The target is a MarR family transcriptional regulator from Pseudothermotoga, or possibly one domain of it: MKREVEKLLREICFTVKVEGRIVLKDYAITTAQFDLLQRLYFRGPMKMVDLSQSLGIAKSTLSGIAKRLETAGYVERKRGIDKRVYMLSISEKGKKIIDSVIERRVEFIGKVLENIGEHRSRELLKLLEKLKEEMEKCRSR

The starting design is an 87-residue minibinder: SESEGKEAVKFVKSEGGFELLKFVSGNAYLYSDYGDNASEFLKKIIEKEAKDYDDESVKRQKKISSSLSDKEAKALVKYVMKNGFFD

A model of the two together, with the target as the first chain:
Amino acid sequence: MKREVEKLLREICFTVKVEGRIVLKDYAITTAQFDLLQRLYFRGPMKMVDLSQSLGIAKSTLSGIAKRLETAGYVERKRGIDKRVYMLSISEKGKKIIDSVIERRVEFIGKVLENIGEHRSRELLKLLEKLKEEMEKCRSR
Amino acid sequence: SESEGKEAVKFVKSEGGFELLKFVSGNAYLYSDYGDNASEFLKKIIEKEAKDYDDESVKRQKKISSSLSDKEAKALVKYVMKNGFFD
């Protein structure tokens, strides 16, 4: 049971991610550019050193990616609380890319739920909510 | 097979090909445009991603990719798309 549940969750998460990224065909965006945008979208503005560590990419590589995204209008540099330190922040234009990916994921899920049927979809939602709740209780630091 | 894909991932990791595995995972949405031509897929995704990386890193990923037979490339791509590259 537990091995099967772990495998299904891993496969489901990957499928949803791939389906959402289909919209990226319209944006000519690299994996690293998308990963940077997504990190800023969910975590807010970040220092370059923190982004480098968080994304697991060298500072020189990150700097080039950030420059290209800034030139394209997808990210902005903002001063943090310490005016000598610059934060990288996702722009409204950059947010629209991530919003489009999320919308595609929701659309895909909607089609899947239609095939399952309304009653069973409500049951699935309740079980997913319970799973999420129990996972948070068991979460290690 | 899945065993062949697992061994291909191990080989790529041992050659310093972590970026190549990330490229496959991140570009999985494009694979349907290539049919089962995994070797062409690997070539094209490296070219796409190259603008973000230095020449040495790109050369390494190209060398690793070109060392895979068509069968090995196919096994690699299918394994990463199904299982990721953590193992």
């Amino acid at each position: 049971m537990k091995r099967e549940v772990e495998k299904l969750l891993r496969e489901i998460c990957f499928t949803v991610k791939v389906e959402g990224r289909i919209v990226l065909k319209d944006y000519a965006i690299t994996t690293a550019q998308f990963d940077l945008l997504q990190r800023l979208y969910f975590r807010g503005p970040m220092k370059m050193v923190d982004l480098s560590q968080s994304l697991g990419i060298a500072k020189s590589t990150l700097s080039g990616i950030a420059k290209r995204l800034e030139t394209a209008g997808y990210v902005e540099r903002k001063r943090g609380i310490d005016k000598r330190v610059y934060m990288l922040s996702i722009s409204e234009k950059g947010k629209k890319i991530i919003d489009s990916v999320i919308e595609r994921r929701v659309e895909f899920i909607g089609k899947v739920l239609e095939n399952i049927g309304e009653h069973r979809s409500r049951e699935l939602l309740k079980l997913l909510e319970k799973l999420k709740e129990e996972m948070e209780k068991c979460r290690s630091r | 097979s899945e065993s062949e894909g697992k061994e291909a991932v191990k080989f790529v990791k041992s050659e310093g090909g972590f970026e190549l595995l990330k490229f496959v995972s991140g570009n999985a949405y494009l694979y349907s445009d290539y049919g089962d031509n995994a070797s062409e897929f690997l070539k094209k995704i490296i070219e796409k991603e190259a603008k973000d990386y230095d020449d040495e890193s790109v050369k390494r990923q190209k060398k690793i990719s070109s060392s895979l037979s068509d069968k090995e490339a196919k096994a690699l791509v299918k394994y990463v798309m199904k299982n990721g590259f953590f193992d």

The site is mostly helical and rich in positive charge. On the target, a helix bearing Phe14, Lys17, Arg21, Ile22, Leu24 and Lys25 leads into a loop with Ile29 and Thr30, followed by Thr31 in the next helix. Thr61, Ile65 and Arg68 form an adjoining patch.

The binder's second helix lies against the first of these surfaces, with Ala28 on target Phe14, Tyr29 among the side chains around Arg21, and Asp33 paired with Lys25. Its third helix, including Lys48, Glu49, Lys51 and Asp52, meets the two threonines Thr30 and Thr31 and the Arg68 patch.

All the structures and outcomes here are computed predictions, with no experiment to confirm them. Each candidate carries one mutation in the binder and is compared with the reference, the best design up to that point.

The first candidate changes glutamate 4 to valine, and predicted affinity is essentially unchanged. This position in the binder's first helix has no lasting contact with the target as either residue. Replacing a charge with a small hydrophobic group therefore has little to act on at the interface, and the starting design remains the reference.

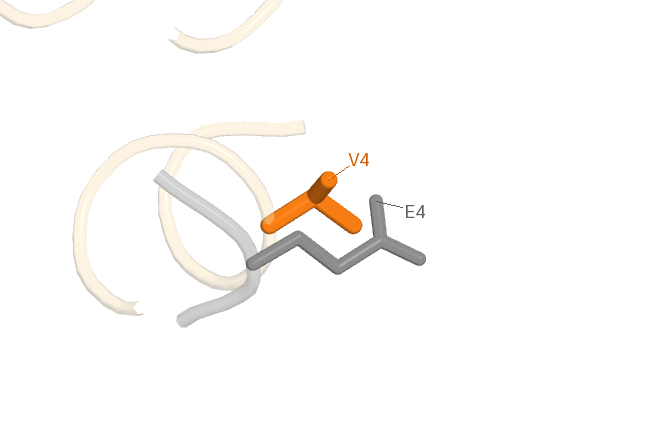
Glutamate 4 to valine, with no target residue near enough to draw; in the close-ups, the old side chain is gray, the new one orange and target residues blue. Dashes in these pictures mark polar contacts in a single prediction; the text follows the consensus of the predictions, so the two can differ.

Mutating glycine 26 to valine is computed to be strongly unfavorable. Gly26, in the second helix, only grazes target Arg21 and Thr31, and with valine there the binder can no longer be placed on the target with any confidence. A glycine with few contacts can still matter, because having no side chain lets a helix come very close to its partner. The branched valine probably needs room that is not available. Gly26 stays.

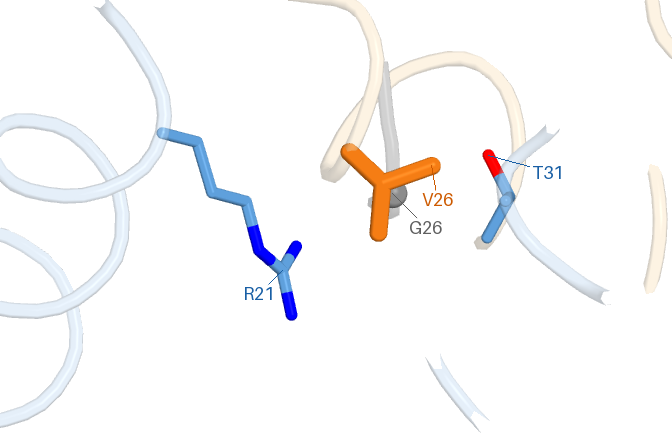
Glycine 26 to valine, shown with target Arg21 and Thr31.

Changing tyrosine 29 to phenylalanine leaves predicted affinity about where it was. Both rings rest against target Arg21, Ile22, Leu24 and Lys25, where the hydrocarbon stems of the two basic residues can extend the greasy surface of the other two. This suggests that the ring does the work and the hydroxyl adds little. With nothing gained, the reference keeps its tyrosine.

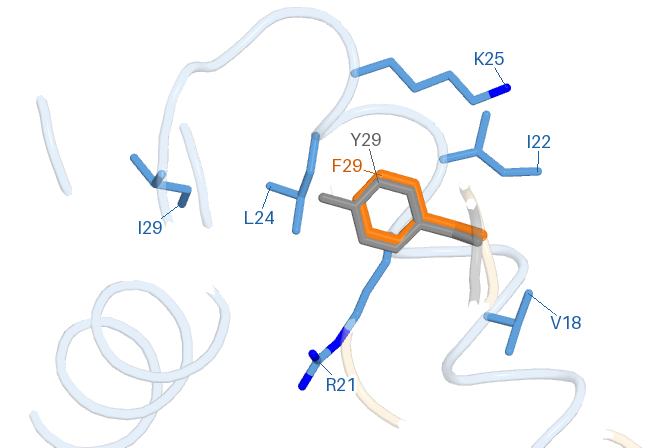
Tyrosine 29 to phenylalanine, among target Val18, Arg21, Ile22, Leu24, Lys25 and Ile29.

With glutamate 49 to leucine, predicted affinity falls. Glu49 reaches from the third helix to lie against target Thr30 and Thr31, and it hydrogen bonds to both the backbone and the side chain of Thr31. Backbone amides near the start of a helix often lack partners, which makes such a spot well suited to a carboxylate. Leucine cannot accept hydrogen bonds and makes no persistent contact here. The neighboring bond from binder Lys48 to the backbone of target Ile29 disappears too, and the mutation is dropped.

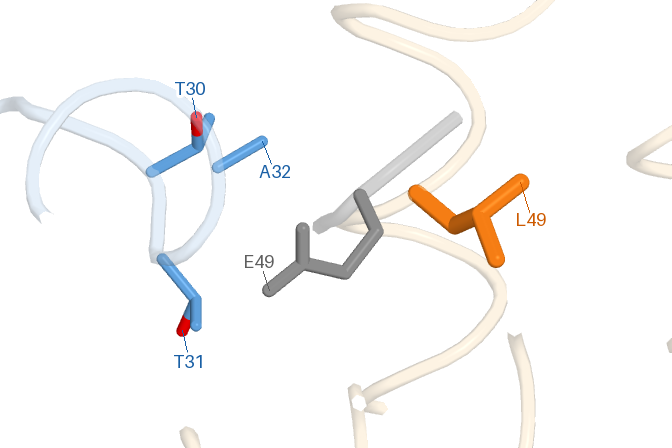
Glutamate 49 to leucine, beside target Thr30, Thr31 and Ala32.

At the same position, glutamate 49 to lysine makes predicted affinity fall sharply. The bound arrangement becomes too uncertain to read new contacts from. Leucine only takes away the hydrogen bond acceptor, whereas lysine puts a positively charged donor in its place, facing a target surface that is already basic. That could explain the larger penalty. Glu49 is retained.

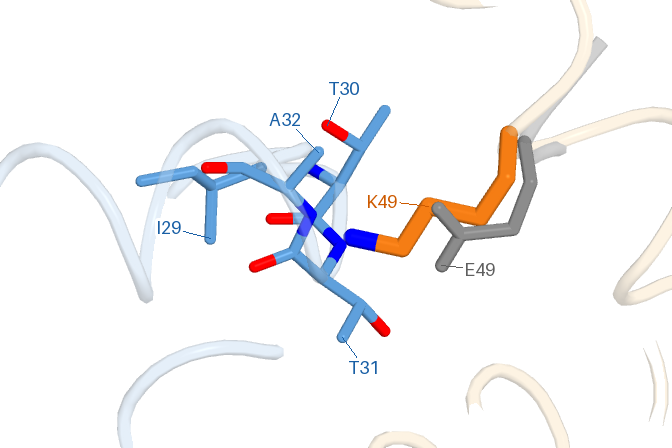
Glutamate 49 to lysine, overlaid on the reference's bound position, with target Ile29, Thr30, Thr31 and Ala32.

The mutation of lysine 51 to proline is computed to be neutral. Lys51, also in the third helix, leans on target Thr30 and hydrogen bonds to Arg68 through its own backbone. Proline gives up the Thr30 contact but keeps the backbone bond, which does not need a particular side chain. Although proline often disrupts helices, it seems to be tolerated here. The reference does not change.

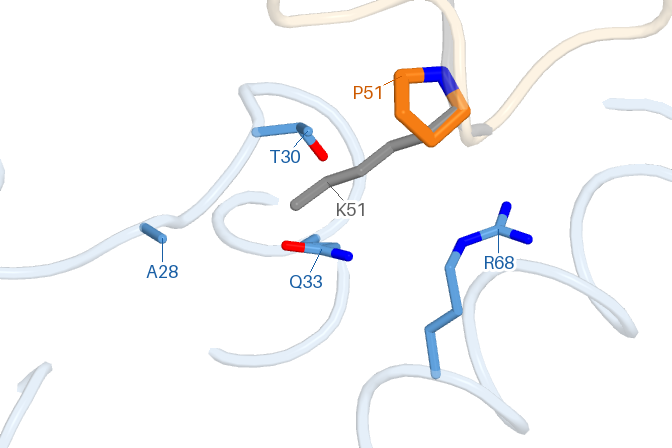
Lysine 51 to proline, near target Ala28, Thr30, Gln33 and Arg68.

Replacing the next residue, aspartate 52 to tryptophan, is computed to be highly unfavorable. Asp52 fits against target Thr30 and Ile65, hydrogen bonds to Thr30 and forms a salt bridge with Arg68. With tryptophan, no reliable model of the complex emerges. The likely reason is that a large, uncharged ring system both removes the partner for Arg68 and crowds a space suited to a short side chain. It is not carried forward.

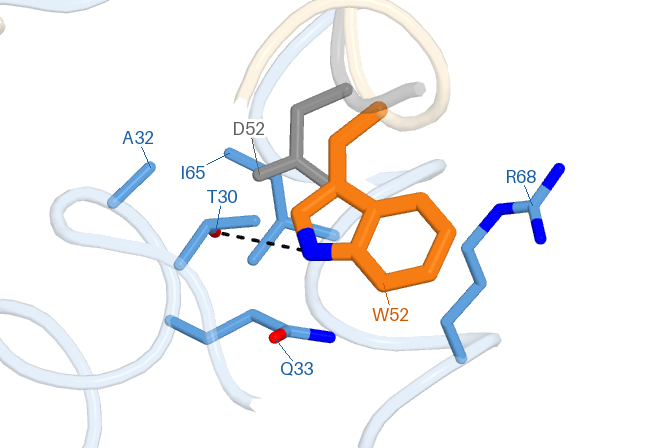
Aspartate 52 to tryptophan, with target Thr30, Ala32, Gln33, Ile65 and Arg68.

For aspartate 52 to proline, predicted affinity falls. Proline sits against target Gly64 and Ile65, but the salt bridge to Arg68 and the hydrogen bond to Thr30 are gone. Elsewhere, the backbone of binder Gly26 gains a bond to target Thr31 and binder Lys48 settles against Thr30, evidently without making up the loss. Proline is less costly than tryptophan, perhaps because it is small enough to fit, but the polar interactions seem to be what this position needs. Asp52 stays.

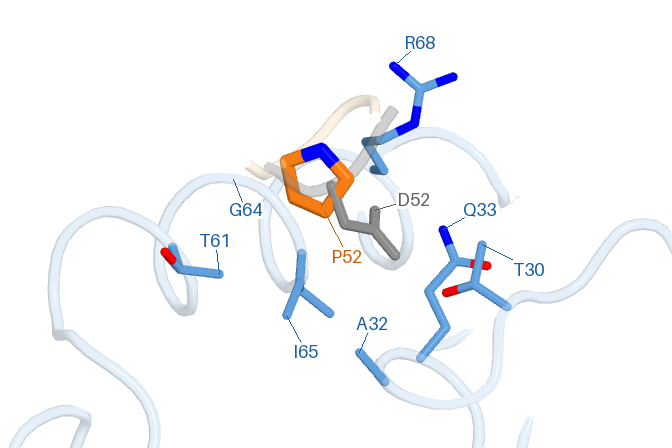
Aspartate 52 to proline, with target Thr30, Gln33, Thr61, Gly64, Ile65 and Arg68 among the surrounding residues.

Changing lysine 51 to histidine has no appreciable effect on predicted affinity. The backbone bond to target Arg68 persists, and the side chain now lies against Arg68 instead of Thr30. Farther off, binder Asn83 gains a backbone hydrogen bond to target Arg10, and binder Phe86 comes to rest on the same arginine. A richer set of contacts need not mean a better design, and the reference is kept.

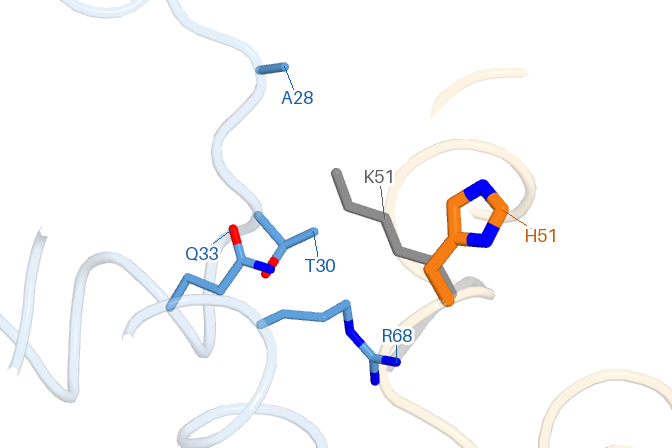
Lysine 51 to histidine, near target Ala28, Thr30, Gln33 and Arg68.

The candidate with glycine 26 to asparagine is computed to be unfavorable. Asparagine hydrogen bonds to target Lys17 and Arg21, adds a backbone bond to Arg21, and presses against Arg21 and Thr31. Binder Lys82 also loses its close approach to the like-charged target Lys7. These changes all look helpful, so the contacts do not explain the result. Taken together with valine, it suggests that a side chain costs something in this tight spot, and that polar bonds may repay only part of the cost. Glycine is retained.

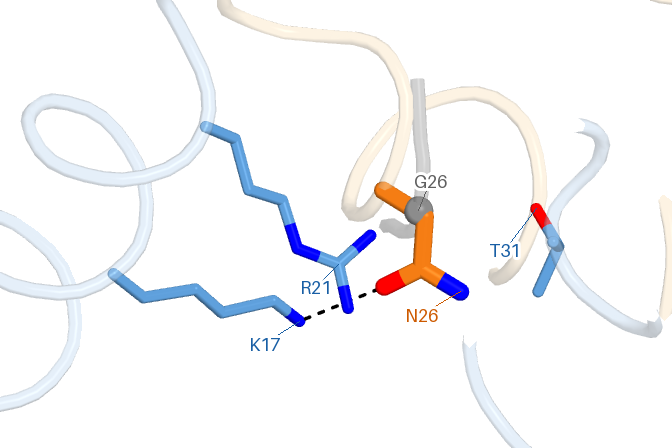
Glycine 26 to asparagine, with target Lys17, Arg21 and Thr31.

With lysine 51 to valine, predicted affinity rises. Valine preserves the backbone bond to target Arg68, loses the contact with Thr30 and makes no new one, so the contacts offer no clear explanation. Removing a positive charge near Arg68 might help, but proline removes it too and brings no gain, as is probably also true of histidine. Something particular to valine, perhaps its effect on the local shape of the binder, may be involved. This candidate becomes the reference.

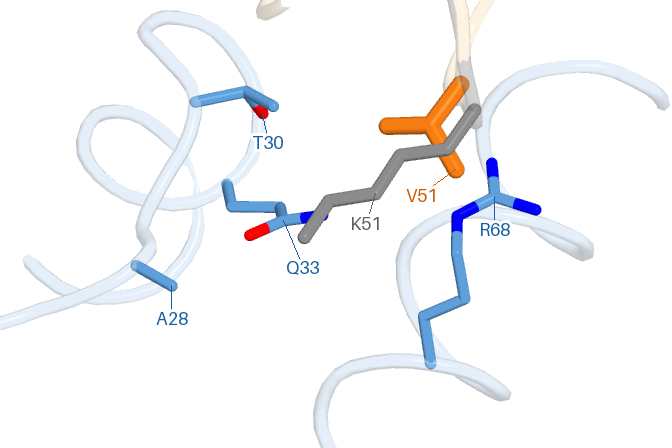
Lysine 51 to valine, near target Ala28, Thr30, Gln33 and Arg68.

On that background, lysine 22 to tyrosine is computed to be favorable. Lys22, in the second helix, has no regular partner on the target. Tyrosine lays its ring against target Thr31 and Ala32 and hydrogen bonds to Asp35. A rigid ring can cover these small side chains while holding its hydroxyl out toward the carboxylate, which plausibly accounts for the gain. The reference now carries both Tyr22 and Val51.

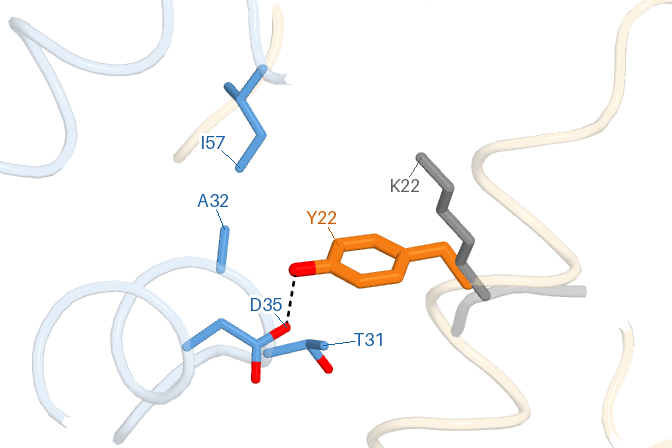
Lysine 22 to tyrosine, with target Thr31, Ala32, Asp35 and Ile57.

Mutating asparagine 27 to methionine leaves predicted affinity roughly level. Asn27, in the second helix, hydrogen bonds to target Thr31, while methionine makes a nonpolar contact with Thr30 instead. The bond from binder Lys48 to the backbone of target Ile29 is also lost. The new packing may offset the missing bonds, and in any case neither bond appears indispensable. Asn27 remains in the reference.

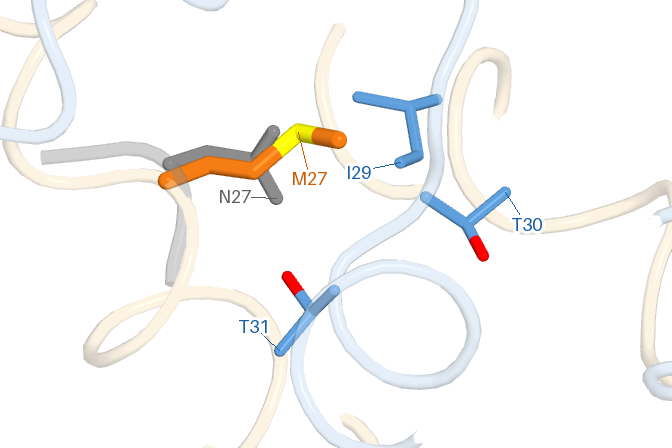
Asparagine 27 to methionine, beside target Ile29, Thr30 and Thr31.

The charge reversal of lysine 59 to glutamate is computed to make no real difference. Neither residue engages the target in a sustained way from this position in the fourth helix. Even against a basic site, negative charge seems to bring little when it has no partner within reach. The mutation is not kept.

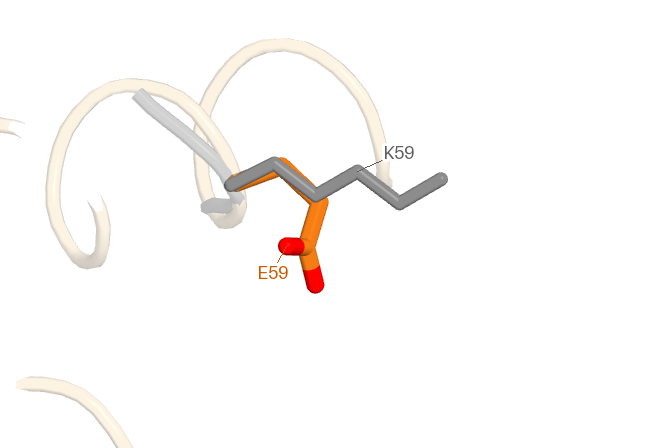
Lysine 59 to glutamate, with no target residue close enough to be shown.

When the mutation is tyrosine 22 to phenylalanine, predicted affinity falls. The ring still covers target Thr31 and Ala32, but the hydrogen bond to Asp35 is lost. Since the two residues differ only by the hydroxyl, this is good evidence that the bond contributes to the advantage of tyrosine. The same substitution is neutral at binder position 29, where the hydroxyl has no such partner. Tyr22 stays.

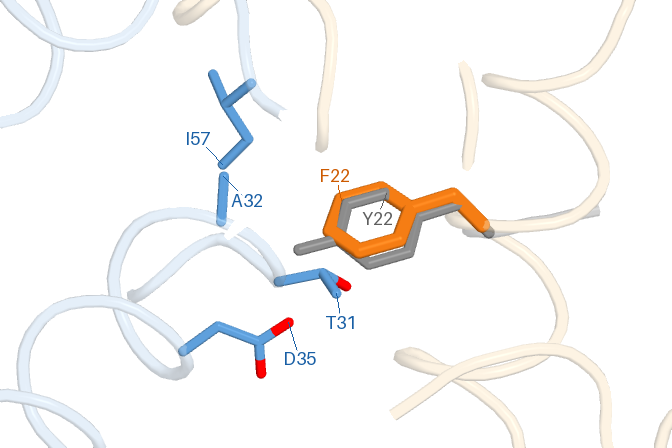
Tyrosine 22 to phenylalanine, with target Thr31, Ala32, Asp35 and Ile57.

Changing aspartate 52 to arginine causes a steep drop in predicted affinity. In the current reference, Asp52 hydrogen bonds to target Gln33 as well as Thr30, and keeps its contact with Ile65 and its salt bridge to Arg68. With arginine, there is no longer a trustworthy prediction of how the binder sits. A long, positive side chain would be expected to repel Arg68 and crowd its neighbors, in keeping with the poor result for the bulky tryptophan. The reference stands.

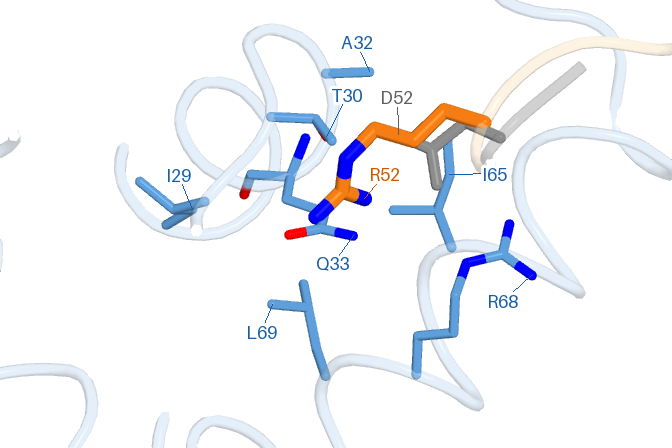
Aspartate 52 to arginine, overlaid on the reference's bound position, with target Thr30, Gln33, Ile65 and Arg68 among the residues drawn.

The best design overall combines lysine 22 to tyrosine with lysine 51 to valine. It is predicted to bind much more strongly than the starting design, and its interface is modelled with confidence.

Its sequence is: SESEGKEAVKFVKSEGGFELLYFVSGNAYLYSDYGDNASEFLKKIIEKEAVDYDDESVKRQKKISSSLSDKEAKALVKYVMKNGFFD

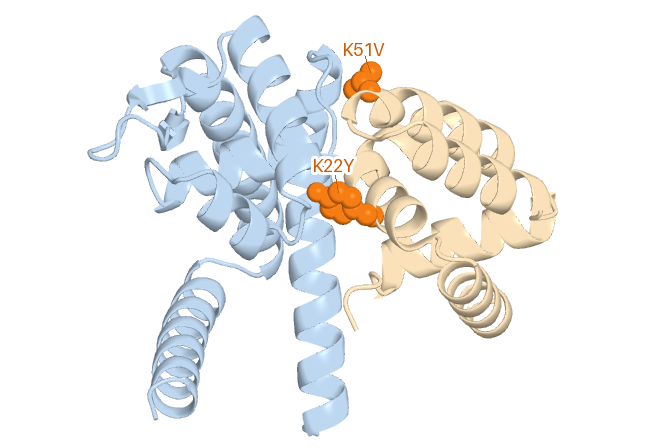
The whole final complex, with the target in pale blue, the binder in pale orange and the changed side chains, Tyr22 and Val51, as orange spheres.

For this target, the predictions favor a binder anchored by acidic side chains on its third helix. Glu49 bonds to the backbone and side chain of target Thr31, and the short Asp52 fits among target Thr30, Gln33 and Ile65 while pairing with Arg68. Every replacement tried at these positions lowers predicted affinity, most severely when it is positively charged or, at position 52, bulky. Between them, binder position 51 bonds to Arg68 through its backbone and tolerates varied side chains, with valine the best of those tried.

On the second helix, the predictions favor glycine at position 26 and tyrosine at position 22, its ring on target Thr31 and Ala32 and its hydroxyl reaching Asp35. Either tyrosine or phenylalanine suits position 29, against target Arg21, Ile22, Leu24 and Lys25, and position 27 accepts asparagine or methionine. Binder Ala28 and Met81 on target Phe14, and binder Asp33 paired with target Lys25, persist from start to finish but are untested. The changes to avoid are removing either anchoring carboxylate, adding a side chain at position 26 and stripping the hydroxyl from Tyr22, while the mutations tried away from the interface bring no predicted gain.